User: The target is an HPt domain-containing protein from Desulfatirhabdium butyrativorans.

Target sequence: MDFKTIAGNLGLDEEDIVEVAQLFIQTAPGELEKLAQAQRNMDAKLAAEAAHSIKGSSSTLGLDETAKLAQIVVKQGREKDLEGLKSSLPRLIQELQHTVASLSQQIKDRTG

Starting nanobody, numbered sequentially like the target: EVQLVESGGGLVQAGGSLRLSCVASGITSSFDNMAWYRQPPGNERDWVATIIGHSTYYADSVKGRFTVSRDNAKNTLYLQMNSLEPEDTATYYCWDYNKLIWGQGTLVTVSS

Backbone model:
Amino acid sequence: MDFKTIAGNLGLDEEDIVEVAQLFIQTAPGELEKLAQAQRNMDAKLAAEAAHSIKGSSSTLGLDETAKLAQIVVKQGREKDLEGLKSSLPRLIQELQHTVASLSQQIKDRTG
Amino acid sequence: EVQLVESGGGLVQAGGSLRLSCVASGITSSFDNMAWYRQPPGNERDWVATIIGHSTYYADSVKGRFTVSRDNAKNTLYLQMNSLEPEDTATYYCWDYNKLIWGQGTLVTVSS
């Protein structure tokens, strides 16, 4: 989904969406580091905290799949569902990596 | 088993230039999706620049002064910093989006 479509769906200017996308990219390494640490240590609390932040920012950008996976991790972390987290954490990490690459490519089309 | 090692930091006068390097200590590492962040003394880690594929992005505070580049033959990421200001004083870190690892950091001190 491109920035024009996202902006139209949210009733925002495209430049507003670009700014939110840049903030998403700026903070992504911290969240990815927390998710990776949660995966290594099976730390349900850290998983829920990082996923909650990701859910908020992805929802703002209309990134439905990212937000859905993040919500699964939030719920599993809060419930201390470690078996569920073994499956969902790698999926959310991979999804976030793809989202950052996709957003970065779309921003490139504006700045060269 | 990959580790990222930054170098090139040091003390420099305002208006000066430095080039930072980030080298992977492993047999073959592609620097497809990388970033530079910095942590000023007593502050949180701030985004500086991102290179994803062939696209580069910069924080507003460094646009026009800093250039991120990559040499895949040498497995090295660079940050060329020109027109340095005292507010650029920080520990600079490279980040690998694929491997989800930070480097060790290199200190840059810009004096008036």

All structures and binding effects here are computed predictions, not measurements.

What do Y97F and N98S do together in the nanobody's CDR3?

Advisor: The pair is predicted to bind much more weakly. In the starting design, Tyr97 rests against the target's Pro29, Leu32 and Val100, and its backbone hydrogen bonds to the target's Gln97, which the binder's Asn98 only grazes. The variant has no reliable pose. Losing the tyrosine hydroxyl may matter, but the two mutations cannot be separated.

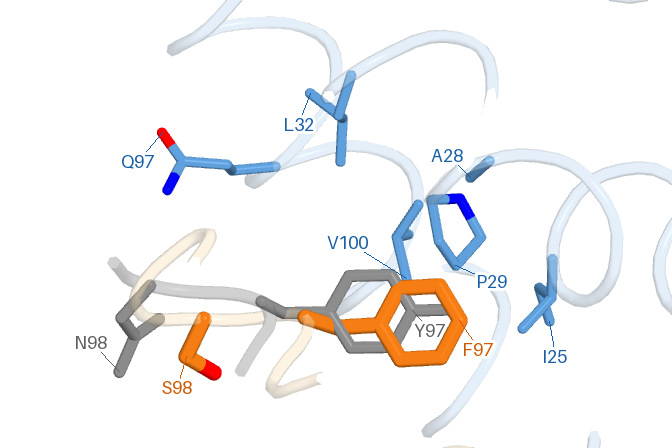
Y97F and N98S near target Pro29, Leu32, Gln97 and Val100, with old side chains gray, new ones orange and target residues blue. In every panel, a dashed line is a polar contact in that particular model; the text goes by what most predictions agree on, which may be fewer bonds.

User: What about Y57E, in CDR2?

Advisor: It is predicted to bind more tightly, and becomes the working design. Tyr57 lies against the target's Ser104 and Lys108, whereas Glu57 hydrogen bonds to the target's Gln22. That new polar contact may outweigh both the lost packing and a lost hydrogen bond from framework Tyr37 to the backbone of target Ile25.

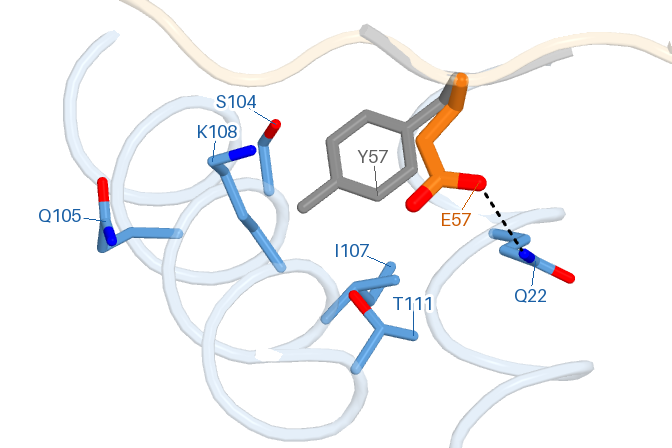
Y57E with target Gln22, Ser104 and Lys108.

User: The next round combines T50D in CDR2 with W95L in CDR3.

Advisor: That combination underperforms badly in silico and is dropped. The binder's Thr50 only brushes target Ile25, but Trp95 covers the target's Pro29, Leu32 and Glu33. No dependable pose emerges for the variant. Leucine may be too small to replace the indole ring, or aspartate may bring a charge too near a nonpolar surface.

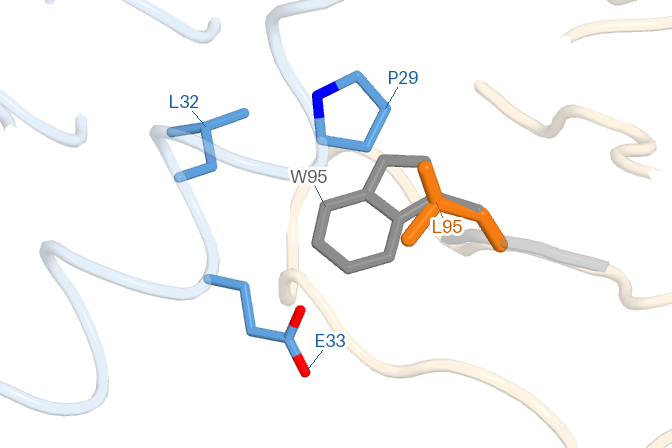
W95L, overlaid on the earlier design's pose, with target Pro29, Leu32 and Glu33.

User: How do T28N and E57I fare?

Advisor: Together they are predicted to be strongly beneficial, and both enter the working design. Binder position 28, in CDR1, makes no lasting target contact with either residue. Ile57 trades glutamate's bond to target Gln22 for packing against the target's Ser104, Ile107 and Lys108. A branched hydrocarbon plausibly suits Ile107 and the aliphatic stem of the lysine, although this round does not isolate it.

In the framework, Tyr37 regains its bond to target Ile25, the Arg45 backbone bonds to target Gln26, and Trp47 meets target Gln22. Meanwhile, the binder's Ile52 leaves target Ser104, and hydrogen bonds from Tyr97 to target Ile25 and from Asn98 to target Gln97 disappear.

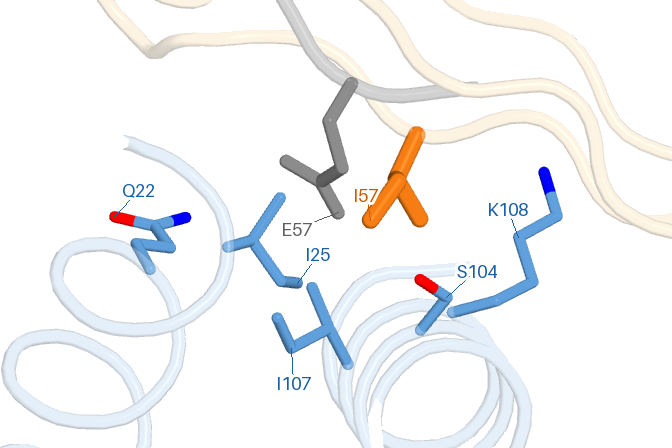
E57I with target Gln22, Ser104, Ile107 and Lys108.

User: And I52Y, in CDR2?

Advisor: Predicted binding is far weaker, so Ile52 stays. Either side chain sits against the target's Ala101. With Tyr52, the binder's Tyr97 gains a hydrogen bond to the backbone of target Ile25, but Arg45 loses its bond to target Gln26 and Leu100 comes away from target Ala36. The bulkier ring may disturb how the whole nanobody sits.

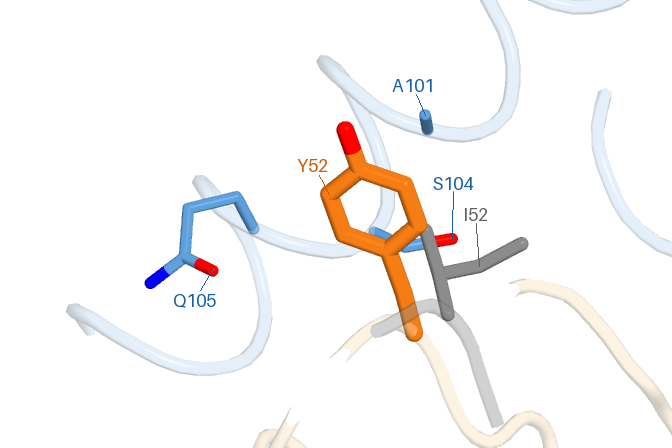
I52Y with target Ala101, Ser104 and Gln105.

User: What happens with L100D, in CDR3?

Advisor: It is predicted to be strongly deleterious and is not kept. The binder's Leu100 nestles against the target's Leu32 and Ala36, while the aspartate variant has no well-defined placement. A carboxylate is costly to strip of water and probably gains little from this hydrophobic patch.

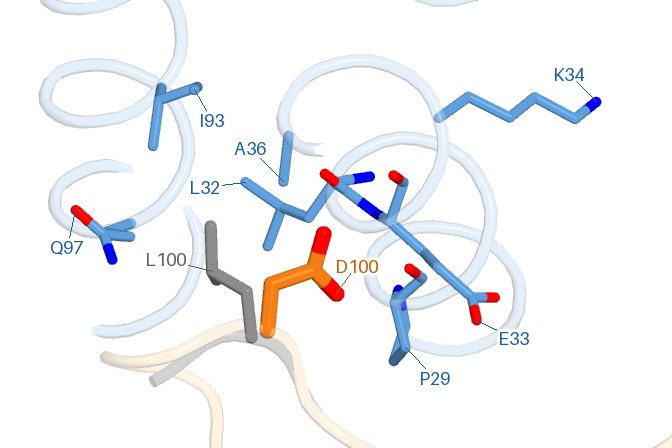
L100D, overlaid on the earlier design's pose, with target Leu32, Glu33, Ala36 and Ile93.

User: Suppose L100Y comes with T56D in CDR2.

Advisor: This variant underperforms the working design in silico and is set aside. The binder's Thr56 skims target Lys108, but Asp56 holds no steady contact, despite its complementary charge. The nanobody adopts a different pose, with Tyr100 on the target's Ile25 and Gln26 instead of Leu32 and Ala36. The ring may fit poorly at leucine's site, though either mutation could cause the move.

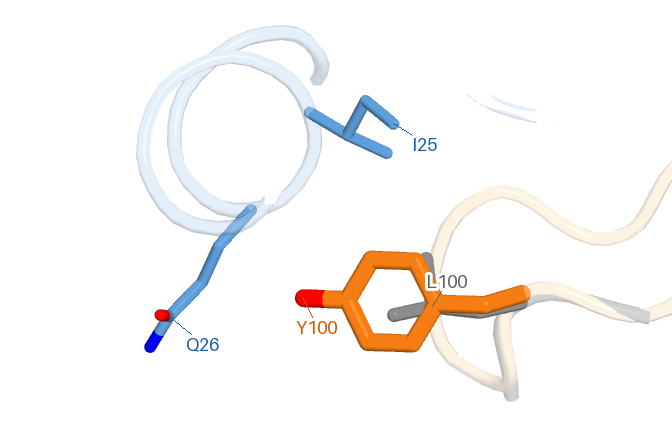
L100Y with target Ile25 and Gln26, the old binder overlaid on the new pose.

User: What does Y97R do on its own?

Advisor: The arginine variant is predicted to bind far more weakly, so tyrosine remains. Tyr97's packing on the target's Pro29, Leu32 and Val100 has no clear counterpart, because the variant's pose is unresolved. A flexible, charged side chain is probably a poor substitute for a ring among these nonpolar residues.

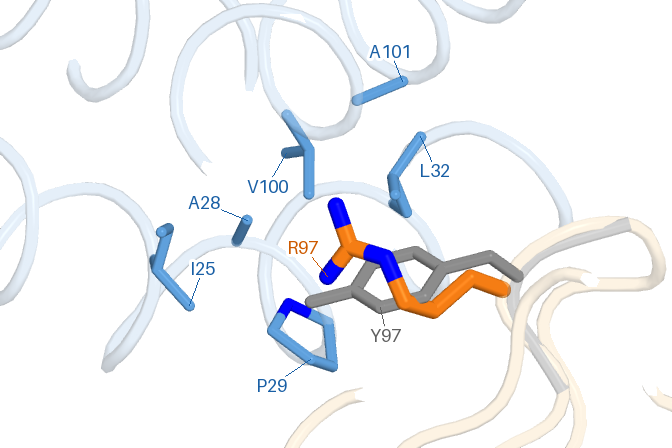
Y97R, overlaid on the earlier design's pose, with target Pro29, Leu32 and Val100.

User: How about H54D and S55T, both in CDR2?

Advisor: The pair is predicted to be beneficial, and the working design takes both. Neither histidine nor aspartate at binder position 54 touches the target consistently. Ser55 hydrogen bonds to the target's Gln105 and leans on its Lys108; Thr55 does the same and also packs against Gln105. Threonine's extra methyl group may improve the fit while preserving the hydroxyl, but Asp54 could contribute indirectly.

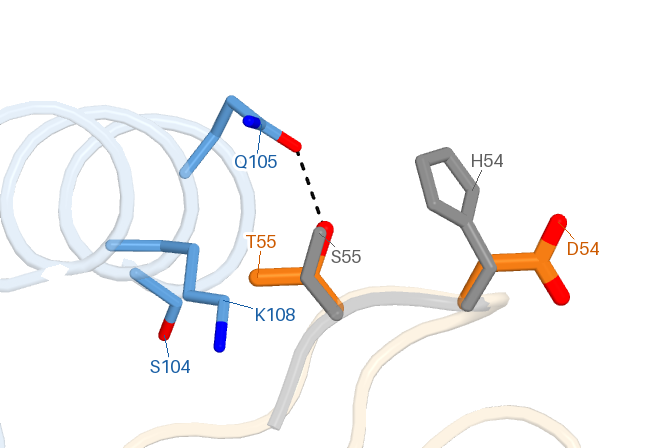
S55T and H54D with target Ser104, Gln105 and Lys108.

User: What is the effect of Y97I?

Advisor: It underperforms by a wide margin in silico and is discarded. The variant has no convincing pose, whereas Tyr97 spans the target's Pro29, Leu32 and Val100. Isoleucine is nonpolar, so hydrophobicity alone appears insufficient here. Tyrosine's reach, flat shape or hydroxyl may be needed.

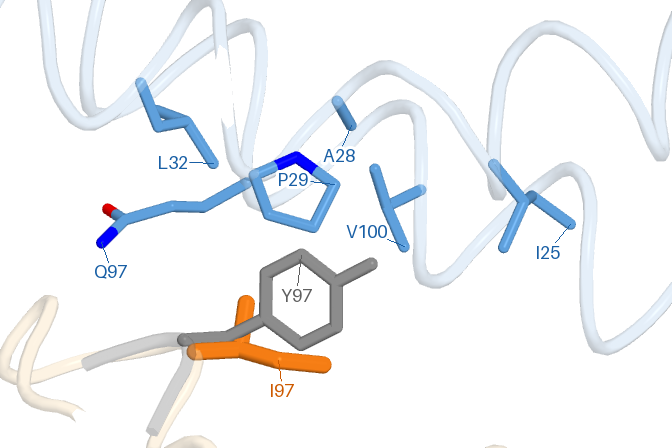
Y97I with target Pro29, Leu32, Gln97 and Val100.

User: And N98Q with L100S?

Advisor: Binding is predicted to be weaker, and neither is carried forward. Asn98's light touch on target Gln97 is gone with Gln98. In the working design, Leu100 packs against the target's Leu32, Ala36 and Ile93, while Ser100 just grazes target Ile25 in a different pose. Serine may be too small and polar to hold that patch, although its effect is not isolated.

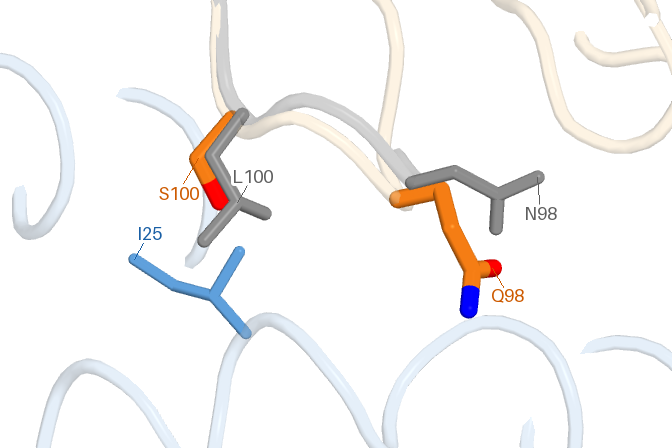
L100S and N98Q with target Ile25, the old binder overlaid on the new pose.

User: How does Y97K compare with the working design?

Advisor: Lysine is predicted to be highly deleterious, leaving the working design unchanged. As with arginine, no trustworthy pose emerges. Lysine has a hydrocarbon stem, but it probably cannot reproduce the ring's fit against the target's Pro29, Leu32 and Val100, and its charged tip prefers water.

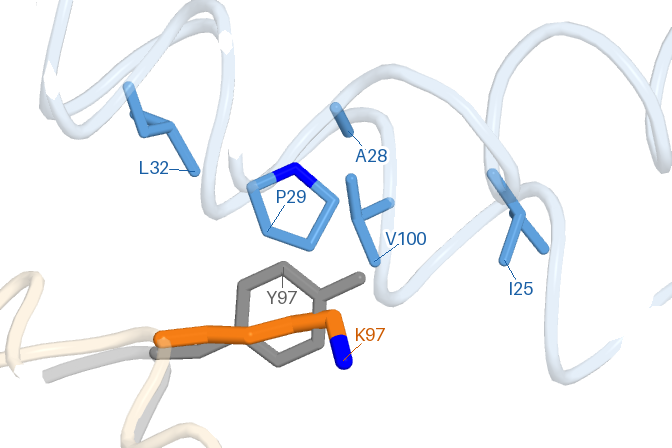
Y97K, overlaid on the earlier design's pose, with target Pro29, Leu32 and Val100.

User: What if I57V is paired with Y97L?

Advisor: The result is predicted to bind much more weakly and is not retained. Val57 still meets the target's Ile107 and Lys108 but no longer its Ser104. Leu97 keeps the backbone bond to target Gln97 and touches target Val100, yet misses Pro29 and Leu32. The binder's Asn98 gains a backbone bond to target Gln97, while Arg45 and Trp47 lose theirs to target Gln26, and Thr55 loses its bond to target Gln105. Two smaller side chains seem to loosen the interface broadly.

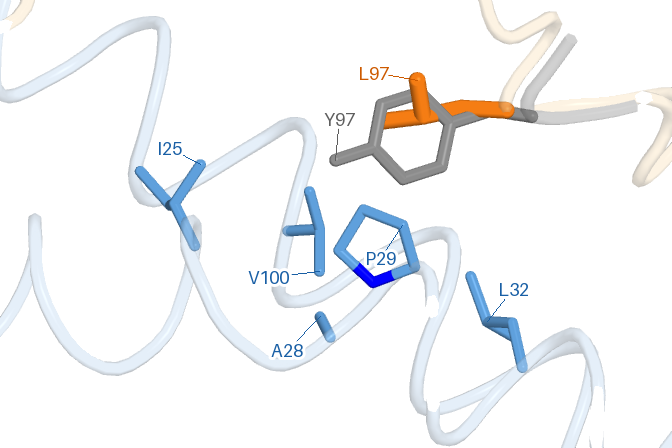
Y97L with target Pro29, Leu32 and Val100.

User: And Y97L alongside W95Y?

Advisor: In silico, this pair underperforms severely and is dropped. The binder's Trp95 and Tyr97 both press on the target's Pro29 and Leu32, with Trp95 extending to Glu33 and Tyr97 to Val100. The variant has no reliable pose. Shrinking both probably removes too much shared packing, though their separate costs are unknown.

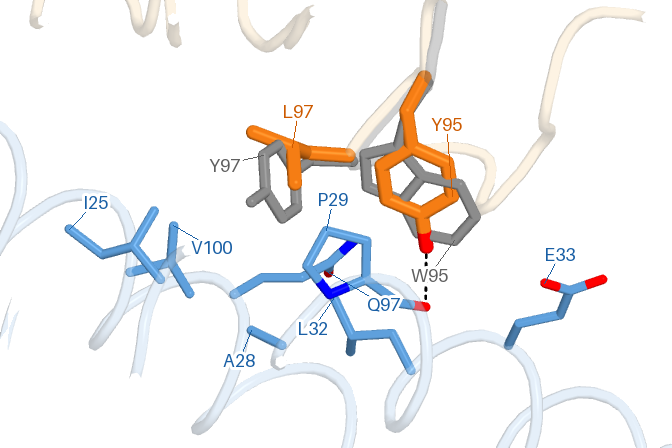
Y97L and W95Y with target Pro29, Leu32, Glu33 and Val100.

User: What comes of T50Y with Y97W?

Advisor: They are predicted to be strongly deleterious together, so neither stays. Tyr50 packs against target Ile25, which Thr50 only brushes. Trp97 keeps tyrosine's contacts and adds the target's Ile25 and Ala28. However, the binder's Trp47 loses its backbone bond to target Gln26, Thr55 stops packing on target Gln105, and Trp95 leaves target Glu33. Two enlarged side chains may crowd the area around Ile25, gaining local contact at the expense of the wider fit.

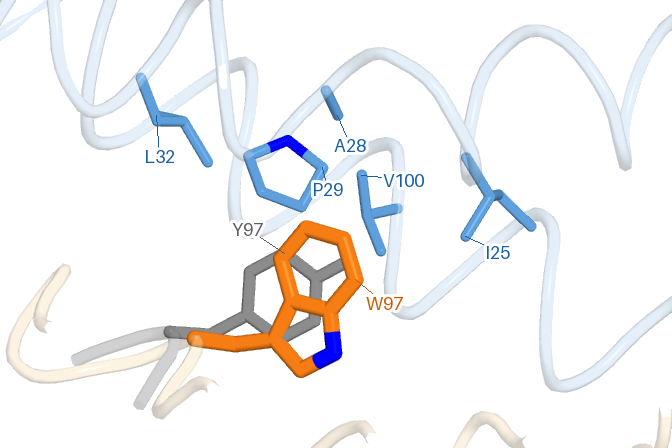
Y97W with target Ile25, Ala28, Pro29, Leu32 and Val100.

User: What about L100I alone?

Advisor: It is predicted to be neutral, and the working design keeps leucine. Ile100 retains the target's Leu32 and Ala36 and exchanges Ile93 for Glu33. The binder's Tyr37 gains a hydrogen bond to the backbone of target Gln26, while Tyr97 slips off target Leu32. The patch seems to accept either branching pattern in a nonpolar side chain of this size.

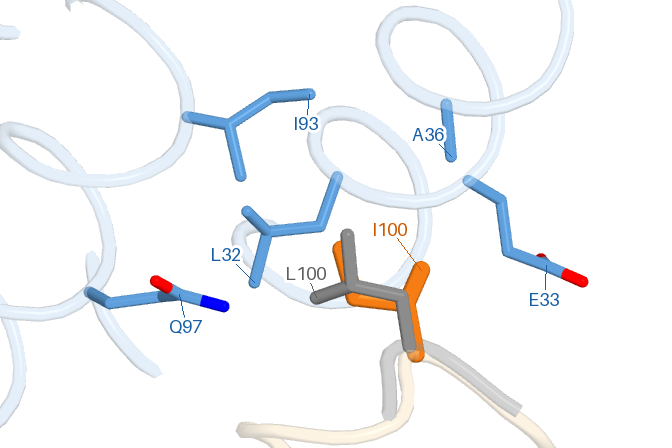
L100I with target Leu32, Glu33, Ala36 and Ile93.

User: How do I57N and L100Q do?

Advisor: Much weaker binding is predicted, and both are discarded. Asn57 has no stable contact, where Ile57 meets the target's Ser104, Ile107 and Lys108. Gln100 only skims the target's Leu32 and Gln97. The pose shifts, the binder's Arg45 and Trp47 lose their backbone bonds to target Gln26, and Trp47 leaves target Ile25. The amides seem to give up packing without finding a polar partner, as Glu57 does earlier.

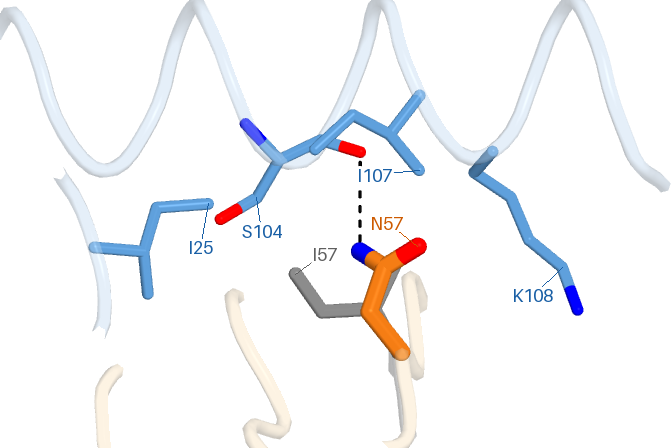
I57N with target Ser104, Ile107 and Lys108.

User: And T55E together with Y97M?

Advisor: This pair underperforms heavily in silico and is not kept. Glu55 preserves the bond to target Gln105 and the contact with target Lys108, but stops packing on Gln105 and sits near the target's negatively charged Asp109. Met97 retains only the backbone bond to target Gln97. The binder's Arg45 forms a salt bridge with target Glu33, but both it and Trp47 lose their backbone bonds to target Gln26. Charge repulsion and lost ring packing could each contribute.

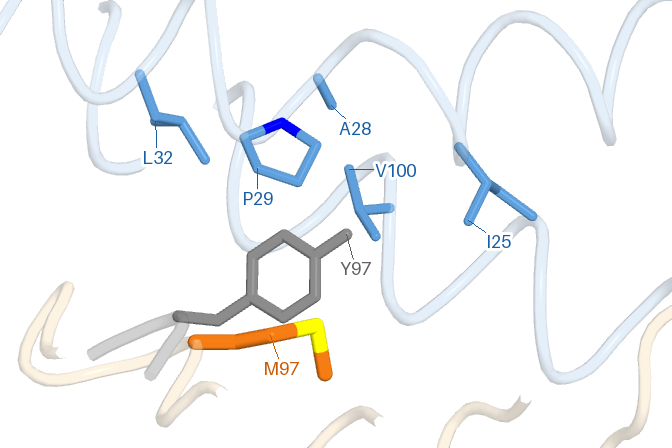
Y97M with target Pro29, Leu32 and Val100.

User: Which design is best overall, and what does this target want from a binder?

Advisor: The best carries T28N, H54D, S55T and Y57I relative to the start. It is predicted to bind much more tightly, with a confidently modelled interface.

Its sequence is: EVQLVESGGGLVQAGGSLRLSCVASGINSSFDNMAWYRQPPGNERDWVATIIGDTTIYADSVKGRFTVSRDNAKNTLYLQMNSLEPEDTATYYCWDYNKLIWGQGTLVTVSS

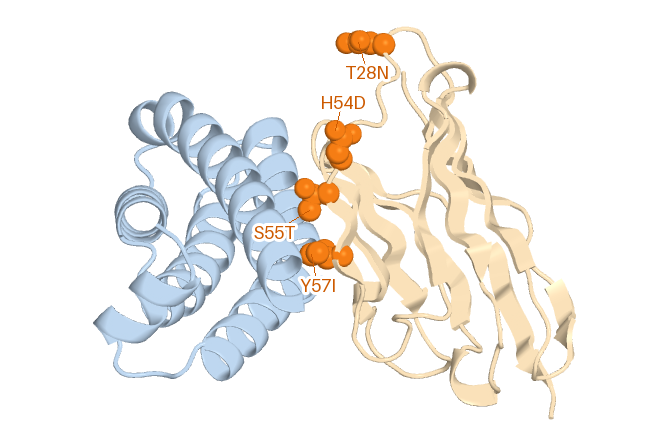
The final complex, with the target pale blue, the binder pale orange and side chains that differ from the start as orange spheres.

The predictions favor aromatic and aliphatic cover for the helical surface around the target's Pro29, Leu32 and Val100. In CDR3, that means keeping Tyr97, where every replacement tried fares much worse, though only arginine, isoleucine and lysine appear alone. Trp95 also looks worth keeping, on the evidence of paired mutations. Binder position 100 suits leucine or isoleucine against the target's Leu32 and Ala36.

In CDR2, the predictions favor Ile52 against target Ala101, a small hydroxyl-bearing residue such as Thr55 beside target Gln105, and Ile57 against the target's Ser104, Ile107 and Lys108. The support for the latter two comes from paired mutations. Framework residues carry the rest: Tyr37, Arg45 and Trp47 hydrogen bond around the target's Ile25 and Gln26, while Trp102 packs on target Pro29 and bonds to target Glu33.

The predictions argue against charge at binder positions 97 and 100 and a bulky ring at 52. Less certainly, they disfavor polar residues at 100, an acid at 55 near target Asp109, and added contacts that cost the framework its hydrogen bonds to target Gln26.